# Designing a minibinder against a Nudix hydrolase domain

The target is a Nudix hydrolase domain-containing protein from Bacillota. Its binding site combines a largely hydrophobic helix near the end of the chain, nonpolar residues on nearby strands, and loops bearing acidic side chains.

Target sequence: MKCRIFPLNTLEKYKFVVILSVYKEKIMLSRHKQRTTWETQGGHIENGETPKEAAERELYEESGAVKYQIKPAFDYWAGEGEDGANGMVFVARIEEIGTLPESEMKEVSFFEHLPENLTYPDITPVLFQKALVSSLI

Starting binder, 63 residues: REARREFLRQLVKALEKEDEAFFKDPNFTPDQKEFVSKVAFAIKVFQIKSWKELAEFLKLALQ

Backbone model:
Amino acid sequence: MKCRIFPLNTLEKYKFVVILSVYKEKIMLSRHKQRTTWETQGGHIENGETPKEAAERELYEESGAVKYQIKPAFDYWAGEGEDGANGMVFVARIEEIGTLPESEMKEVSFFEHLPENLTYPDITPVLFQKALVSSLI
Amino acid sequence: REARREFLRQLVKALEKEDEAFFKDPNFTPDQKEFVSKVAFAIKVFQIKSWKELAEFLKLALQ
């Protein structure tokens, strides 16, 4: 699995959105019902959605967040060889979390550091590194 | 902003020299304090353990 980072709006035909979420200075991650690993909120952009609309929908569906500041940050590609897809990464500062809706996610938790058991260990750290490095400039 | 880049360069050099006095400067501006708090968050997120490791991380922002 490879991941490549691009400036925002460099890529086209986005399939995915990812939201890098922070709540009270901790990383907010979600765990799929069928897994023991942690991942960022995100998913496929549905027909008729903008990337931002998809990001807000996925953020709510996968965490229950109801008040937040969210903005697009950069593009990424993930895949193997020529088999991959483009995505847009958002950063979100979460202000209020409601009840986790019925979804594929079993629970949400808050981490001071990236846990070792990530669902996408070759992607998630790269995205957080880009986001945090970019915030310094 | 060029001011943030210059402060970042100073911070990297201080880390490479293990200059403890630099990090105890009480006269950081509010913008510099915000910058330092962002660095502190990155240290936690990635469990950065050494001055050298932190310098390498910060160099990514300088290219």

All structures and binding effects described here are computed; none are measured.

Binder helix 3 lies across the site, reaching from target L136 to target V22, I27 and L114, while binder helix 4 rests against target Q129, V133 and I137. Every substitution is in the binder. Each variant is compared with the reference, the best design up to that point, beginning with the starting binder.

## Along the target's helix

If the F57Y variant were made, would it lose grip on the target?

Prediction: Yes, its grip would loosen. Both the old phenylalanine and the new tyrosine on helix 4 touch target V133, so the contacts do not explain the loss. Possibly the added hydroxyl is costly to bury against a nonpolar surface.

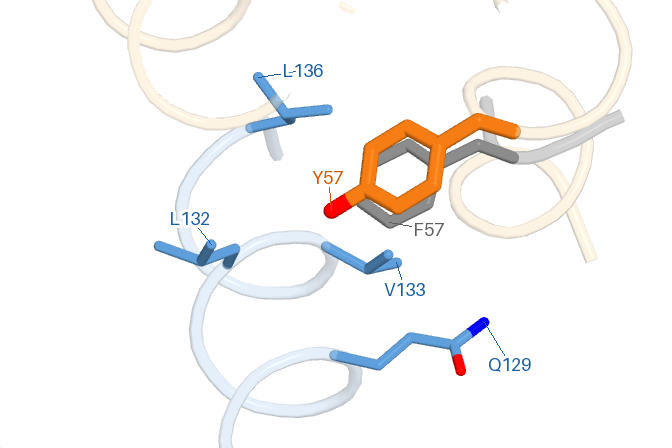
F57Y beside target Q129, L132, V133 and L136, with the old side chain gray, the new one orange and target residues blue. These views use one predicted model apiece and draw its polar contacts as dashes; the text counts only contacts that most of the models share.

Is F46L worth synthesizing if the goal is tighter binding?

Prediction: Yes, likely worth it, and it becomes the reference. On helix 3, leucine keeps phenylalanine's contacts with target Q129 and L132 but gives up L114 and F128. Binder V45 also stops packing against target L114. In exchange, binder F57 reaches target L132 and L136, and binder K44 meets target E112. The smaller side chain may let neighboring parts of the binder settle closer.

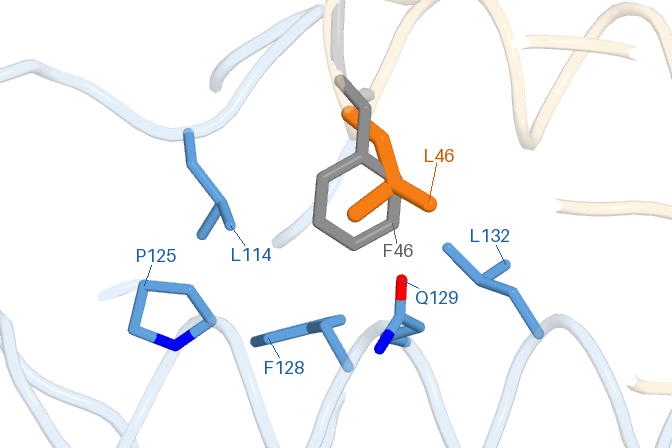
F46L among target L114, F128, Q129 and L132.

Does F35I leave binding unchanged?

Prediction: No, binding goes up, and F35I is carried forward. Phenylalanine on helix 3 rests against target L136, which isoleucine only grazes. However, binder L8 and V39 now meet that leucine, and binder R4 reaches target I137, although binder L46 and F57 lose target Q129. Removing a bulky ring again seems to make room for other residues.

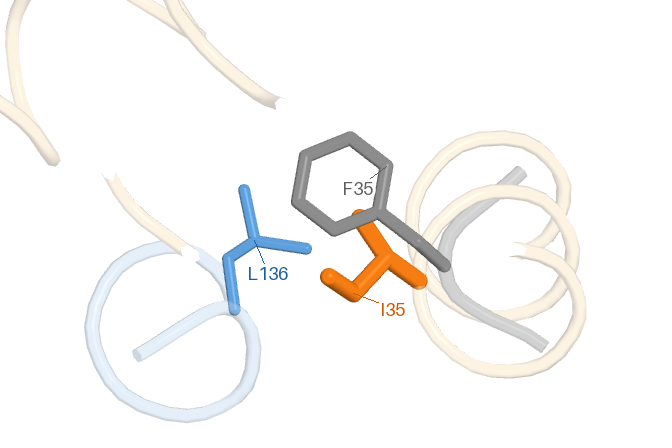
F35I next to target L136.

Would the L8V variant lose its hold on the target?

Prediction: No, its hold stays about the same, and the reference stands. This helix 1 position trades target L136 for I137. Binder R4 gains a hydrogen bond to the backbone of target L136, and binder L46 and F57 regain target Q129, with no clear net benefit.

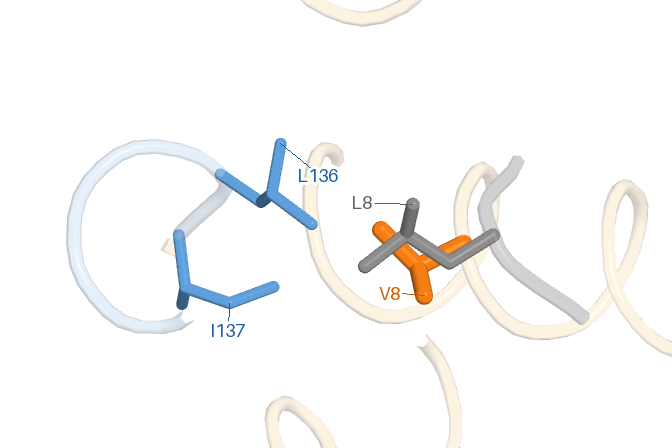
L8V near target L136 and I137.

## Helix 3 at the strands and acidic loops

Is V45S worth making for tighter binding?

Prediction: No, it probably binds far worse. Valine nestles against target I27 and L132, and its backbone hydrogen-bonds to that of target L114. Serine keeps the bond but loses both nonpolar contacts, suggesting that it is too small and polar for this patch. Binder R4 and V39 also let go of target I137 and L136, respectively.

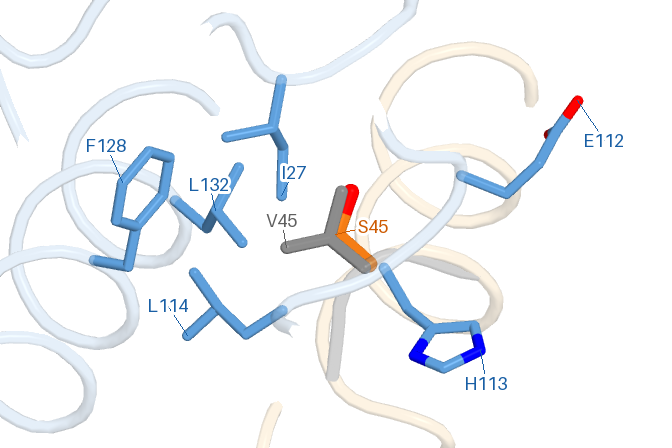
V45S among target I27, L114, F128 and L132.

Does K44R leave binding as it is?

Prediction: Yes, essentially unchanged, so the reference keeps lysine. Lysine already touches target E112 and hydrogen-bonds to the backbone of target E25. Arginine adds a salt bridge to E112 and a hydrogen bond to its backbone, while binder L46 and F57 regain target Q129. Competition from water may limit what the extra polar bonds are worth.

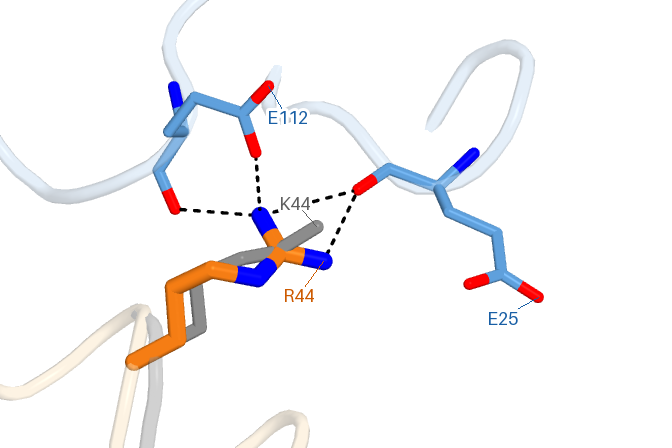
K44R with target E25 and E112.

If F41R were made, would the binder lose grip?

Prediction: Yes, its grip would weaken. The phenylalanine ring lies against target V22, E25 and L132. Arginine replaces that packing with a salt bridge to E25, and binder K44 loses its hydrogen bond to the same residue's backbone. A charge pair apparently cannot repay the lost nonpolar contact.

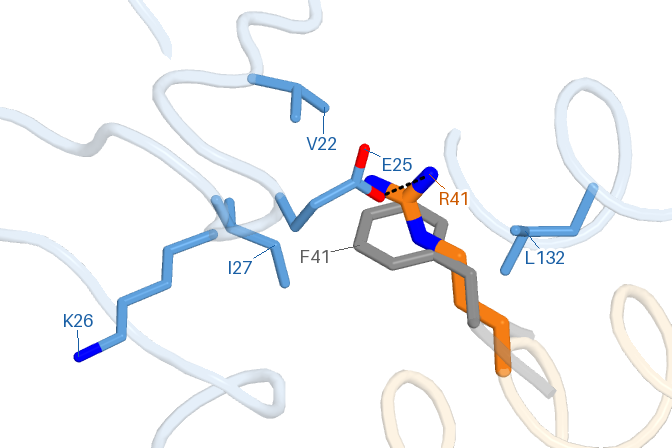
F41R beside target V22, E25, I27 and L132.

## Helix 1 and the interface edges

Is L8V+L15A+K44R worth synthesizing for a tighter complex?

Prediction: Yes, it likely binds better, and all three substitutions enter the reference. Binder V8 shifts from target L136 to I137, binder R44 adds its salt bridge and hydrogen bond with target E112, and binder L46 regains target Q129. Position 15 on helix 1 makes no lasting target contact as leucine or alanine. L8V and K44R each look neutral alone, but L15A is never tested separately, so the gain could come from it or from the combination.

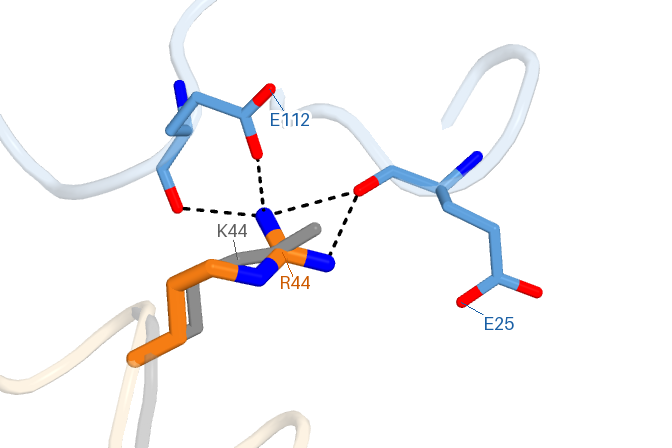
K44R, from L8V+L15A+K44R, with target E25 and E112.

Does Q10K leave binding unchanged?

Prediction: Yes, about unchanged, and it is not kept. Neither glutamine nor lysine at this helix 1 position steadily engages the target, which probably explains why the added charge matters little.

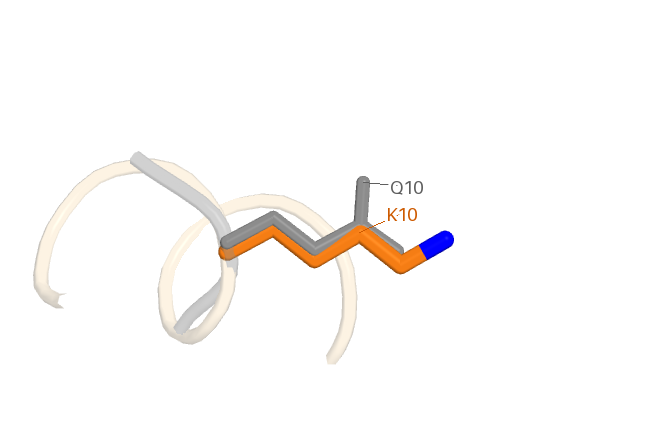
Q10K, with no target residue near enough to draw.

Would R44D+V45T+Q47L loosen the binder's grip?

Prediction: Yes, severely. Aspartate loses arginine's bonds to target E25 and E112 and brings negative charge toward these acidic loops. Leucine in the binder's loop still touches target H113 but cannot make glutamine's hydrogen bond to it. Threonine keeps valine's contacts, though it places a hydroxyl by nonpolar target I27 and L132. Any of the three may contribute.

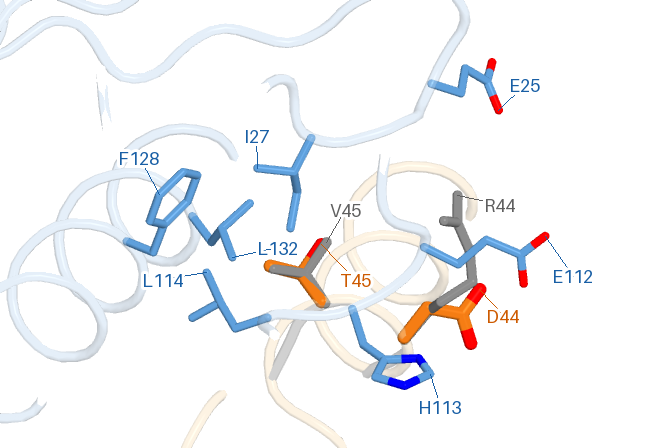
V45T and R44D among target E25, I27, E112, H113 and L132.

Is R4E worth making to improve binding?

Prediction: Probably not; binding looks unchanged. Arginine on helix 1 leans on target I137, whereas glutamate hardly reaches it. Since even a charge reversal is tolerated, this contact appears dispensable.

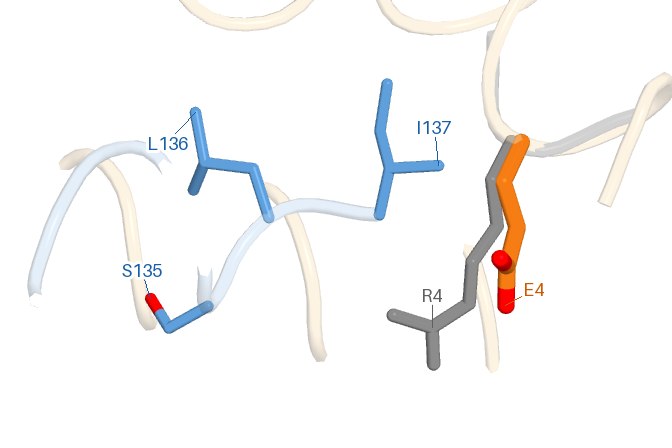
R4E near target S135, L136 and I137.

## Across the binding face and beyond

Does K38Q+R44E+F57L leave binding where it is?

Prediction: No, binding goes down. Glutamine loses lysine's hydrogen bond to the backbone of target S135. Glutamate replaces arginine's salt bridge with a like charge close to target E112, and binder Q47 loses its hydrogen bond to target H113. Leucine keeps target V133 but trades L132 and L136 for Q129. New hydrogen bonds from binder R4 to the target backbone do not make up the difference. Charge repulsion is a plausible cause, though this variant does not isolate it.

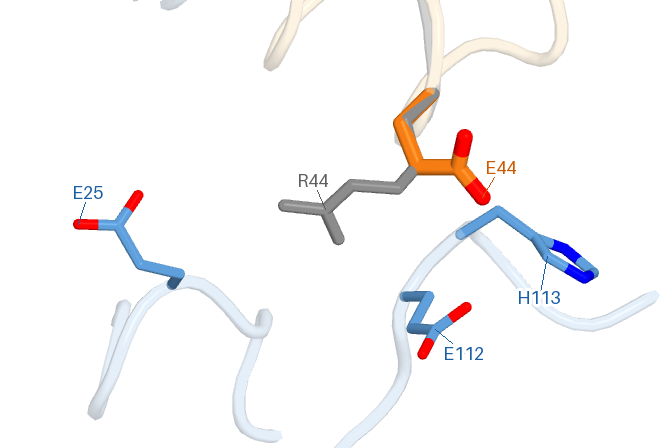
R44E, from K38Q+R44E+F57L, beside target E25, E112 and H113.

If E6R were made, would the binder lose grip?

Prediction: No, its grip stays much the same, so the reference remains. This helix 1 position has no persistent target contact with either charge, consistent with a side chain facing solvent.

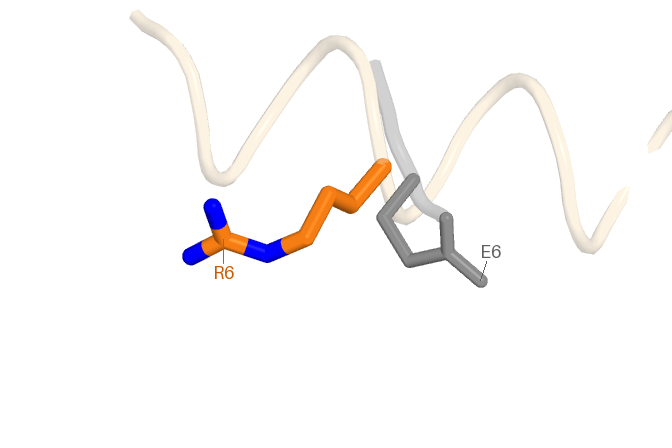
E6R, with no target residue within drawing range.

Is I35K+Q47N+F57P worth synthesizing for stronger binding?

Prediction: No, it probably binds much more weakly. Lysine loses isoleucine's faint touch on target L136, and the shorter asparagine loses glutamine's hydrogen bond to target H113. Proline retains target V133 but not L132 or L136, while binder R4, R5 and V8 all leave target I137. Proline lacks the backbone hydrogen a helix relies on and may distort helix 4, but its share of the loss is unknown.

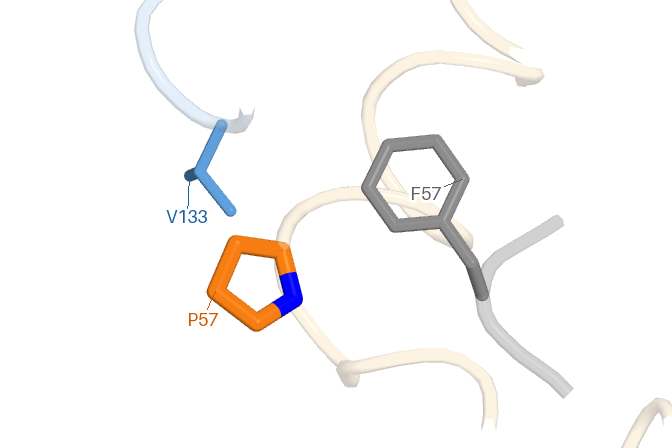
F57P near target V133, with the old binder laid onto the new pose.

Does F57L alone leave binding unchanged?

Prediction: Yes, roughly unchanged, and the reference keeps phenylalanine. Leucine exchanges target L132 and L136 for Q129 while holding V133, which binder A61 now touches too. An aromatic ring thus seems optional here. This also points to K38Q, R44E or both as the likely trouble in K38Q+R44E+F57L.

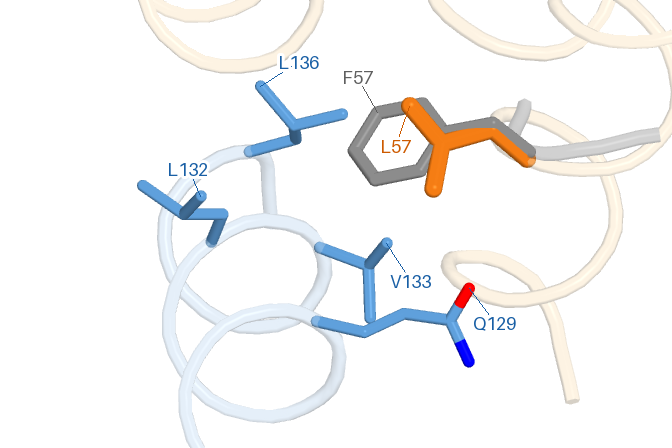
F57L among target Q129, L132, V133 and L136.

Would the R44W variant lose grip on the target?

Prediction: Yes, its grip would loosen. Tryptophan only brushes target E112 and H113, giving up arginine's salt bridge and its hydrogen bonds to the target backbone. Binder Q47 also loses its bond to target H113. Bulk seems a poor replacement for a flexible, positive side chain here.

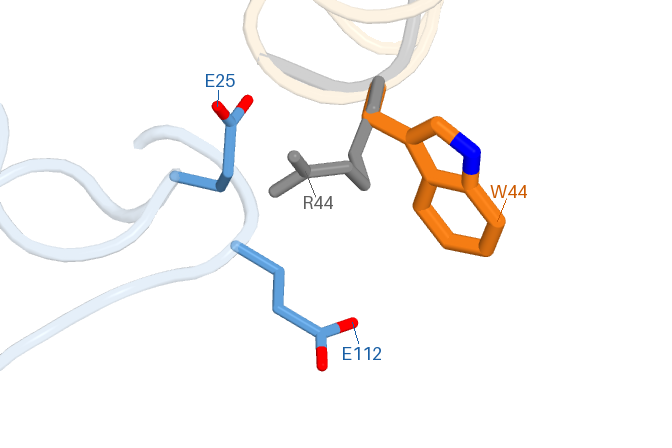
R44W with target E25 and E112.

## What this target wants

The best design carries L8V+L15A+F35I+K44R+F46L. It is predicted to bind far better than the starting binder, with a confidently modelled interface.

Final sequence: REARREFVRQLVKAAEKEDEAFFKDPNFTPDQKEIVSKVAFAIRVLQIKSWKELAEFLKLALQ

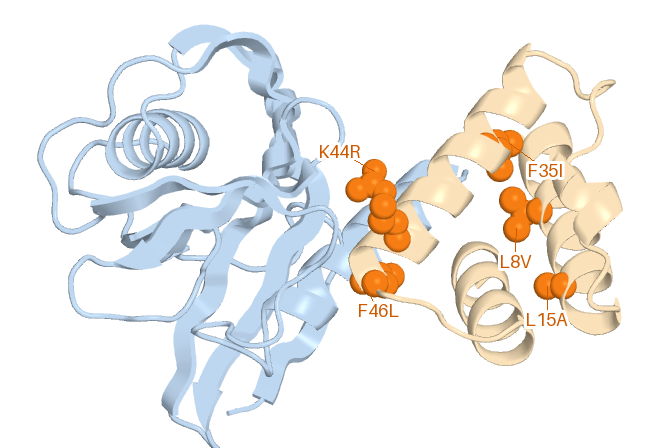
The final complex, with the target pale blue, the binder pale orange and side chains that differ from the start as orange spheres.

The predictions favor a hydrophobic center: binder F41 against target V22 and L132, and binder V45 against target I27 and L132. Bigger is not always better, since leucine at binder position 46 and isoleucine at 35 both outperform phenylalanine. Binder position 57 accepts phenylalanine or leucine against target V133.

Around that center, they favor lysine or arginine at binder position 44, facing target E25 and E112. The hydrogen bonds from binder K38 to target S135 and from binder Q47 to target H113 look worth keeping, although these positions change only in combinations. Binder positions 4, 6 and 10 tolerate the charge changes tried.

The predictions argue against serine at binder position 45, arginine at 41, tyrosine at 57 and tryptophan at 44. With less certainty, they also discourage an acidic residue at 44 and proline within helix 4.